User: Which surface of the target does this nanobody cover? The target is an SCP2 domain-containing protein from a Candidatus Helarchaeota archaeon.

Target: MKTEIEIIGEMLFATYYSKEKEERDKLTEDWNRTFLITIKEQGTLIVSIIDGEISIKVIEEGEEKPEVDFEMEADVETLTKFTVYSSYGIKDWFKRFGNILRRKVKFKPFRKIRDVIRMARIMGV

Starting binder: QVQLVESGGGLVQAGGSLRLSCAVSGRTSSISATGWFRQAPGKEREFVAGIIWRNGFTYVADSAKGRFTISRDNAKNSVYLQMDSLKPEDTALYYCAAAEDAAAPFIIFRRSYDYWGQGTQVTVSS

Predicted complex (target, then binder):
């Protein structure tokens, strides 16, 4: 029986590959990253995007955290809005989401905000 | 400002089929996803299936996978749950729900949905 965090990972994987290859290539051009997404009350996913291919694994409780390019933590409601608003230009995105980002999203290092926004586009449909 | 009305429930023998309908009305242009949930007596409301309106992406819960199919009629703003090979454990009140903001990874959660119907009863006898 699959846990909710496992289902989220599967759906993220399916969403990415449901995009046309041209769209995937554009989203991941020159962008190789490994990162953590912690979803409050659900768990943590490690996500790698290498040469346009995505891999996703659930990090088990107590498992040693690997070295990553960035990490992010938020609840389901916040991640949904983050994903929905990702198609906006960066200024308009900050206008709509910036206050929520500052209060409801933990991410580090802070200098990686552009990577976090790119992640939202990859998660979206 | 969005209303959901379920229909198509009823009594059916195990192994039978039913098709539930959800008519979505009001400001439907703001809706991005619809889902079906069910609640048996004494149990919590659980996700059954969901569909993203823009691209047709669907997900069906493991307990119903291979037996239930969710679909949407683009012209009618109606969402359907085709339920085949019904079992007594499928007996529940089935709710349609709709979300203004939806992302596919999160459509399994009740809190993702803004609007809810009154429910339609499905009873599966042996």
């Amino acid at each position: 029986m699959k846990t909710e965090i496992e289902i989220i990972g599967e759906m993220l994987f399916a969403t990415y590959y449901s995009k046309e290859k041209e769209e995937r290539d554009k989203l991941t051009e020159d962008w190789n990253r490994t990162f953590l997404i912690t979803i409050k009350e659900q768990g943590t996913l490690i996500v790698s995007i290498i040469d346009g291919e995505i891999s996703i694994k659930v990090i088990e409780e107590g498992e040693e955290k690997p070295e990553v390019d960035f990490e992010m933590e938020a609840d389901v409601e916040t991640l949904t809005k983050f994903t929905v608003y990702s198609s906006y230009g960066i200024k308009d995105w900050f206008k709509r989401f910036g206050n929520i980002l500052r209060r409801k999203v933990k991410f580090k290092p802070f200098r990686k905000i552009r990577d976090v926004i790119r992640m939202a586009r990859i998660m979206g449909v | 400002q969005v209303q959901l009305v379920e229909s198509g429930g009823g009594l059916v023998q195990a192994g039978g089929s039913l098709r539930l309908s959800c008519a979505v009305s009001g400001r439907t242009s703001s809706i991005s996803a619809t889902g079906w949930f069910r609640q048996a007596p004494g149990k919590e409301r659980e996700f059954v299936a969901g569909i993203i309106w823009r691209n047709g992406f669907t997900y069906v819960a493991d307990s119903a996978k291979g037996r239930f199919t969710i679909s949407r009629d683009n012209a009618k703003n109606s969402v359907y749950l085709q339920m085949d090979s019904l079992k007594p454990e499928d007996t529940a009140l089935y709710y349609c729900a709709a979300a203004e903001d939806a992302a596919a990874p999160f459509i399994i959660f009740r809190r993702s949905y803004d609007y809810w119907g009154q429910g339609t009863q499905v009873t599966v006898s042996s």

Advisor: It covers a mostly helical surface, including the target's I7, I8, M11, V76 and T80, chiefly with its CDR2 and CDR3 loops. Numbering is sequential along each chain, without an antibody scheme. Every structure and binding effect here is computed, not measured.

User: In the first step, is predicted binding gained or reduced with the binder replacement F109R?

Advisor: Reduced. In CDR3, F109 rests against the target's E4, I8, Q42 and V76. Arginine forms a salt bridge with E4 but leaves I8 and Q42, and the charge probably cannot make up for the lost nonpolar surface.

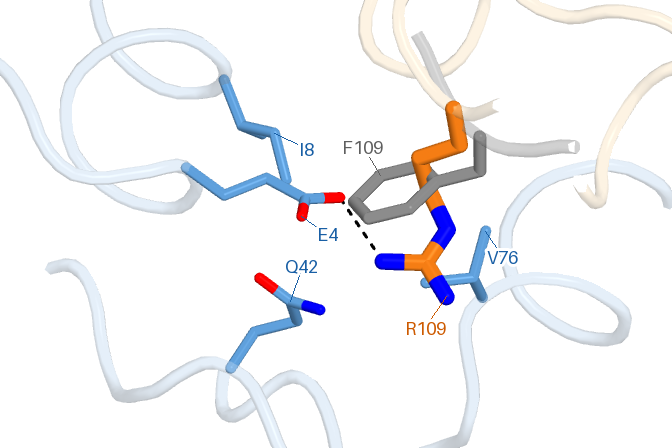
F109R beside target E4, I8, Q42 and V76, with the old side chain gray, the new one orange and target residues blue. Dashes in these pictures mark polar contacts in a single prediction; the discussion ignores those that don't recur across predictions.

User: Is I107L predicted to be harmful or helpful?

Advisor: Helpful, apparently. Both side chains at this CDR3 position touch the target's M11, so the contacts don't explain the gain, though leucine's shape may fit the methionine better. L107 enters the running best.

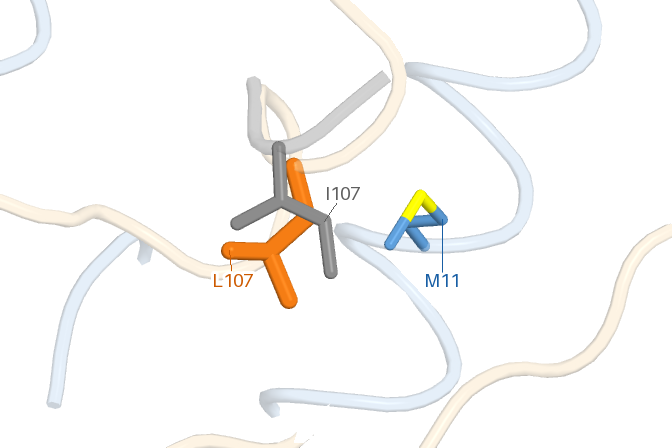
I107L beside target M11.

User: Tell me whether F109S leaves modelled binding better or worse than the running best.

Advisor: Worse. Serine hydrogen-bonds to the target's E4 and still touches V76, but reaches neither I8 nor Q42. Some CDR2 contacts also disappear. Again, a polar group seems a poor exchange for the hydrophobic ring.

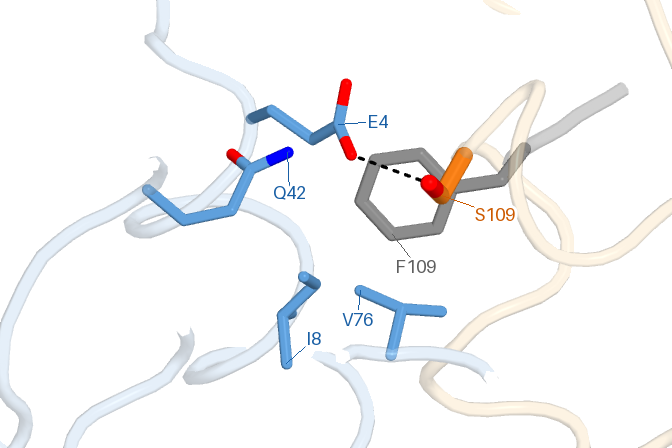
F109S beside target E4, I8, Q42 and V76.

User: Can A102W with F109W be regarded as beneficial for predicted engagement of the target?

Advisor: No, the pair is strongly detrimental. In CDR3, A102 only grazes the target's T80 and V84, while F109 is well seated. With both tryptophans, the binder cannot be placed reliably. Crowding is plausible, but neither replacement can be blamed individually.

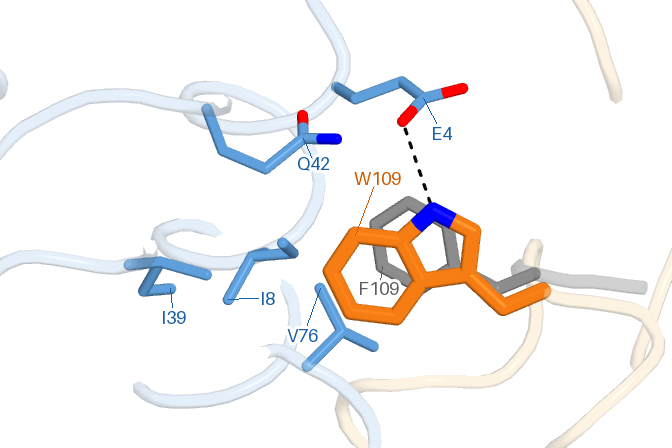
F109W beside target E4, I8, I39, Q42 and V76.

User: Is predicted binding gained or reduced with A102L?

Advisor: Reduced. Leucine makes no more of the target's T80 and V84 than alanine does, and binder F57, Y59 and D62 each lose a contact. Extra bulk here may shift the binder without adding useful packing, so A102 stays.

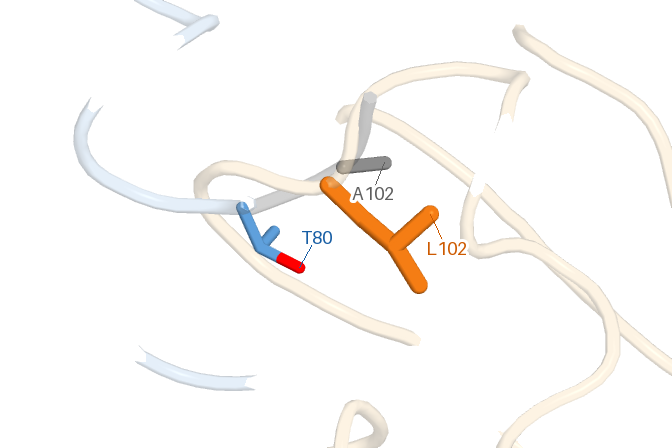
A102L beside target T80.

User: Is S112L expected to be harmful or helpful?

Advisor: Helpful, apparently. This CDR3 serine hardly reaches the target's V76, whereas leucine lies against both V76 and E77, and binder R111 also settles against E77. The longer nonpolar side chain probably covers surface that serine leaves unused. L112 is carried forward.

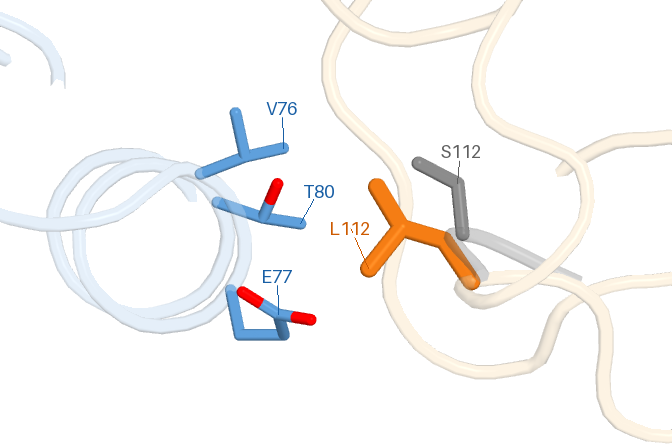
S112L beside target V76, E77 and T80.

User: Tell me whether R111K leaves predicted binding better or worse than the running best.

Advisor: Neither; it looks about equal. Both residues lie along the target's E77 and form a salt bridge with it, suggesting that either long, positive side chain serves. R111 stays.

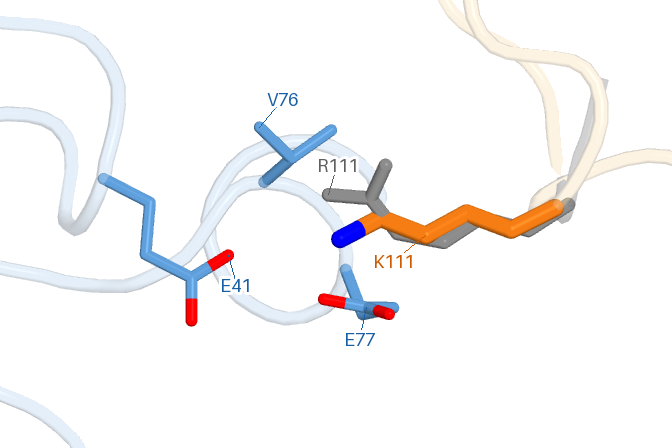
R111K beside target E41, V76 and E77.

User: Can A103S be regarded as beneficial in the model?

Advisor: No, it is inconsequential. This CDR3 alanine touches the target's T80 and T83. Serine keeps T80 and hydrogen-bonds to T83, perhaps only repaying the cost of taking its hydroxyl out of water. It isn't kept.

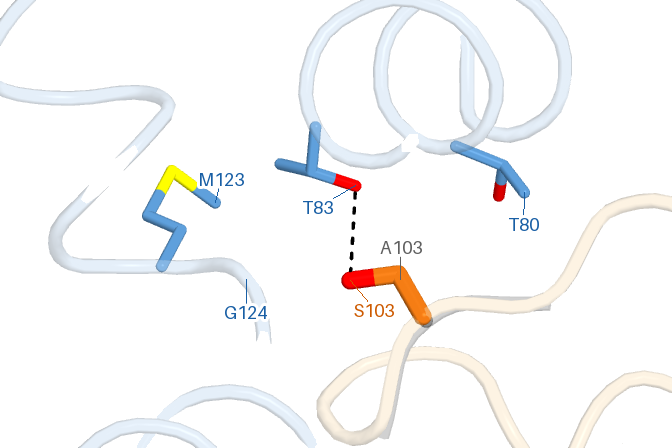
A103S beside target T80, T83, M123 and G124.

User: Is computed binding gained or reduced with F109I?

Advisor: Neither; it's essentially unchanged. Of phenylalanine's target partners, isoleucine retains only V76, while binder F106 picks up the target's I39. Since arginine and serine fare worse, hydrophobic character seems to matter more here than the ring itself. F109 stays.

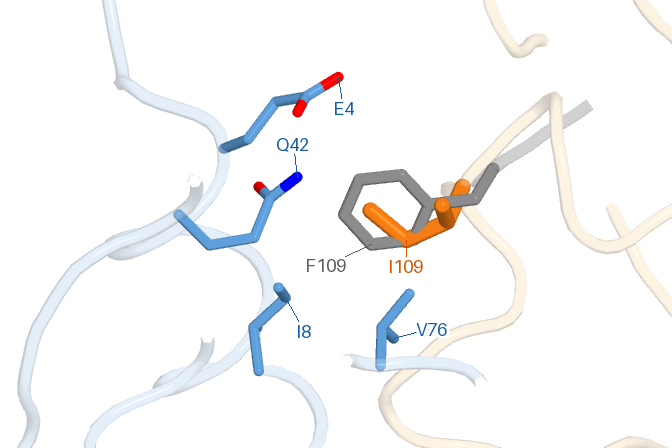
F109I beside target E4, I8, Q42 and V76.

User: Is F57V with Y59R predicted to be harmful or helpful?

Advisor: Neither, apparently. In CDR2, valine gives up F57's contact with the target's A14 and only brushes that helix. Arginine keeps Y59's partners, target I7 and M11, and forms a salt bridge with E10, but approaches the like-charged K2. Gains and losses may cancel, and neither replacement is adopted.

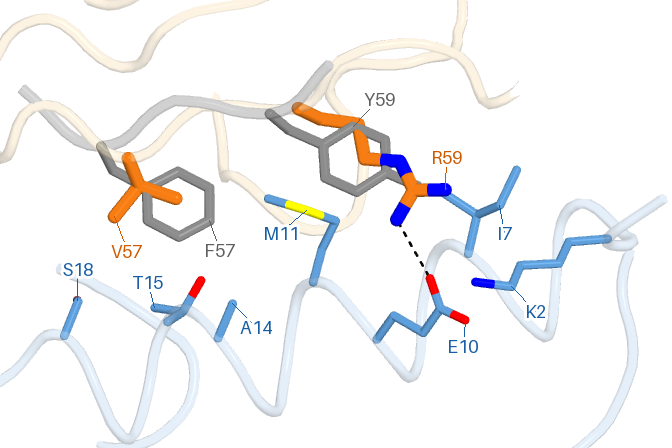
Y59R and F57V beside target K2, I7, E10, M11, A14, T15 and S18.

User: Tell me whether W53G with A103G leaves modelled binding better or worse than the running best.

Advisor: Better. CDR2 position 53 has no lasting target contact before or after, though its neighbor R54 gains a hydrogen bond to the backbone of target S86. G103 trades alanine's packing against target T80 and T83 for a backbone hydrogen bond to T80. Glycine may let the loops settle closer, but the credit cannot be divided. Both join the running best.

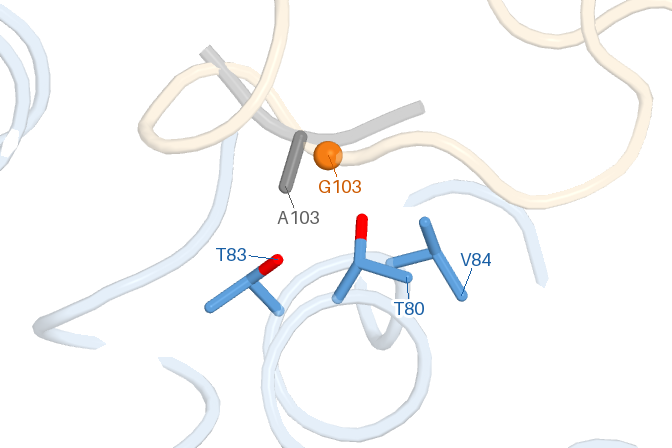
A103G beside target T80, T83 and V84.

User: Can I52S be regarded as beneficial for predicted engagement?

Advisor: Yes, it is beneficial. This CDR2 isoleucine leans on the target's V125, which serine scarcely reaches. Elsewhere some contacts go, but binder F57 and A104 gain target M11, and binder D101 comes to rest on target K81. The smaller residue may let the loops sit better. S52 is kept.

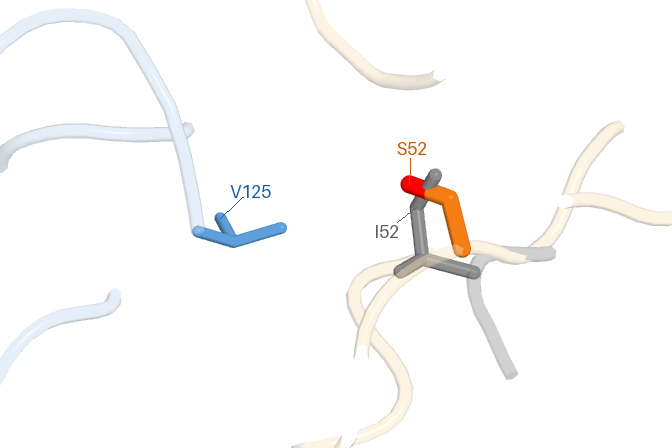
I52S beside target V125.

User: Is predicted binding gained or reduced with Y59H?

Advisor: Reduced. Histidine still touches the target's I7 and M11 but loses tyrosine's hydrogen bond to E10, and binder framework residue D62 loses its salt bridge with target K2. Reaching E10 may matter, as both tyrosine and the earlier arginine manage it. Y59 stays.

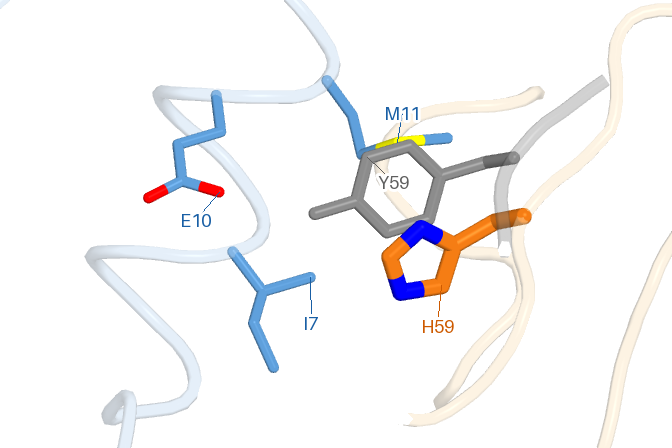
Y59H beside target I7, E10 and M11.

User: Is F57N with D101L expected to be harmful or helpful?

Advisor: Neither, apparently. Asparagine loosens F57's hold on target M11, A14, T15, S18 and V125, while binder N55 gains hydrogen bonds to S18. In CDR3, leucine gives up D101's contacts with target K81 and Y85 for packing against Y88 and F97 and a backbone hydrogen bond to T80. These exchanges may balance, and the running best stands.

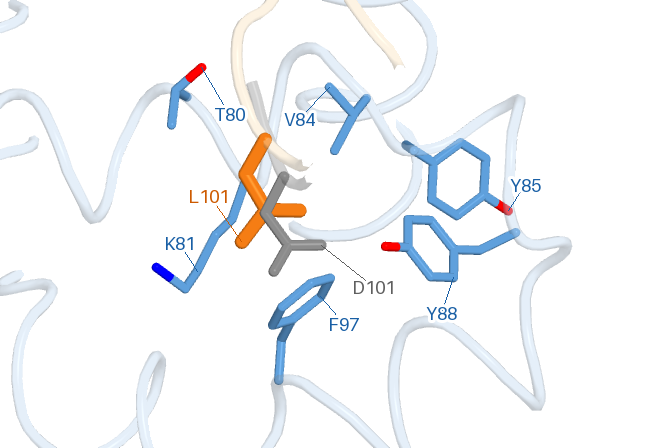
D101L beside target T80, K81, V84, Y85, Y88 and F97.

User: Tell me whether I108R with R111K leaves predicted binding better or worse than the running best.

Advisor: Far worse. In CDR3, I108 lies against the target's E4 and I7. Arginine forms a salt bridge with E4 and touches I7 and M11, but binder F57, Y59 and D62 lose contacts. K111 preserves the bridge to target E77. Because R111K alone makes little difference in an earlier design, I108R is the likelier cause, perhaps by putting charge against nonpolar surface. Neither is kept.

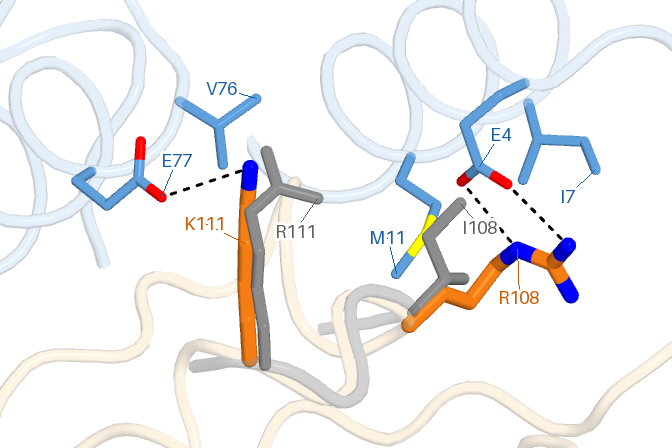
I108R and R111K beside target E4, I7, M11, V76 and E77.

User: Can L112F be regarded as beneficial in the model?

Advisor: No, it is strongly detrimental. Phenylalanine touches the same target residues as leucine, V76, E77 and T80, so local contacts don't explain the drop. Across the interface, binder Y59 loses target I7 and E10, hinting that the larger ring tilts the binder. L112 stays.

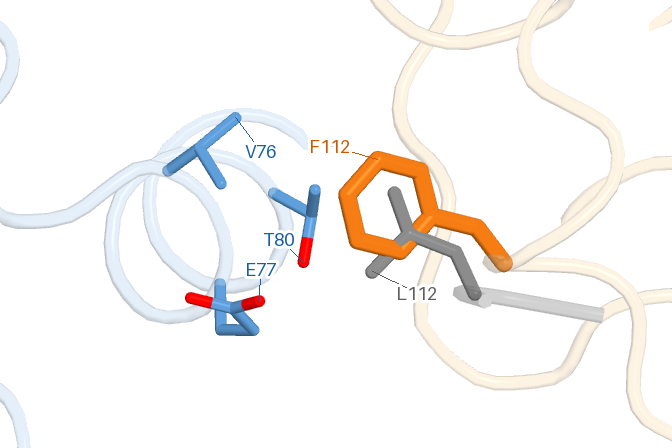
L112F beside target V76, E77 and T80.

User: Which design is best overall?

Advisor: The one carrying I52S, W53G, A103G, I107L and S112L. It is predicted to bind far better than the start, with a confidently modelled interface.

Final binder: QVQLVESGGGLVQAGGSLRLSCAVSGRTSSISATGWFRQAPGKEREFVAGISGRNGFTYVADSAKGRFTISRDNAKNSVYLQMDSLKPEDTALYYCAAAEDAGAPFLIFRRLYDYWGQGTQVTVSS

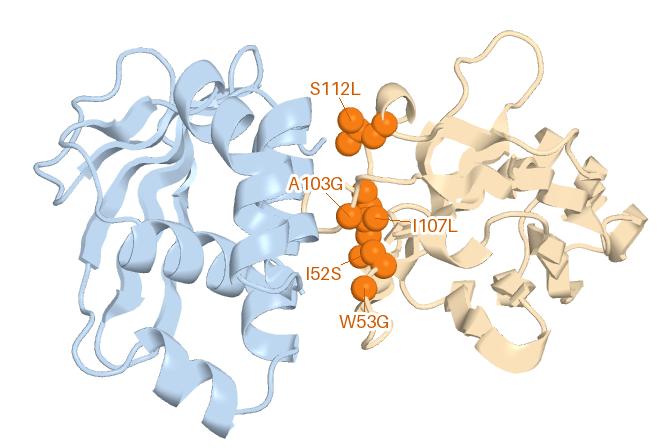
The final complex, with the target pale blue, the binder pale orange and side chains that differ from the start as orange spheres.

User: What does this target want from a binder?

Advisor: The predictions favor a hydrophobic CDR3 stretch, P105, F106, L107, I108 and F109, covering the target's I7, I8, M11, L12, V76 and L79. Binder position 109 accepts phenylalanine or isoleucine, and 112 prefers leucine against target V76, E77 and T80. Small residues suit binder positions 52, 102 and 103, though glycine at 103 is supported only together with glycine at 53.

Around that core, the predictions favor binder Y59 reaching target E10, and arginine or lysine at 111 facing target E77. Binder F57 and D101 contribute contacts but appear replaceable, at least together.

They disfavor arginine or serine at binder position 109 and probably arginine at 108, even though each pairs with target E4. They also disfavor histidine at 59, extra bulk at 102 and phenylalanine at 112.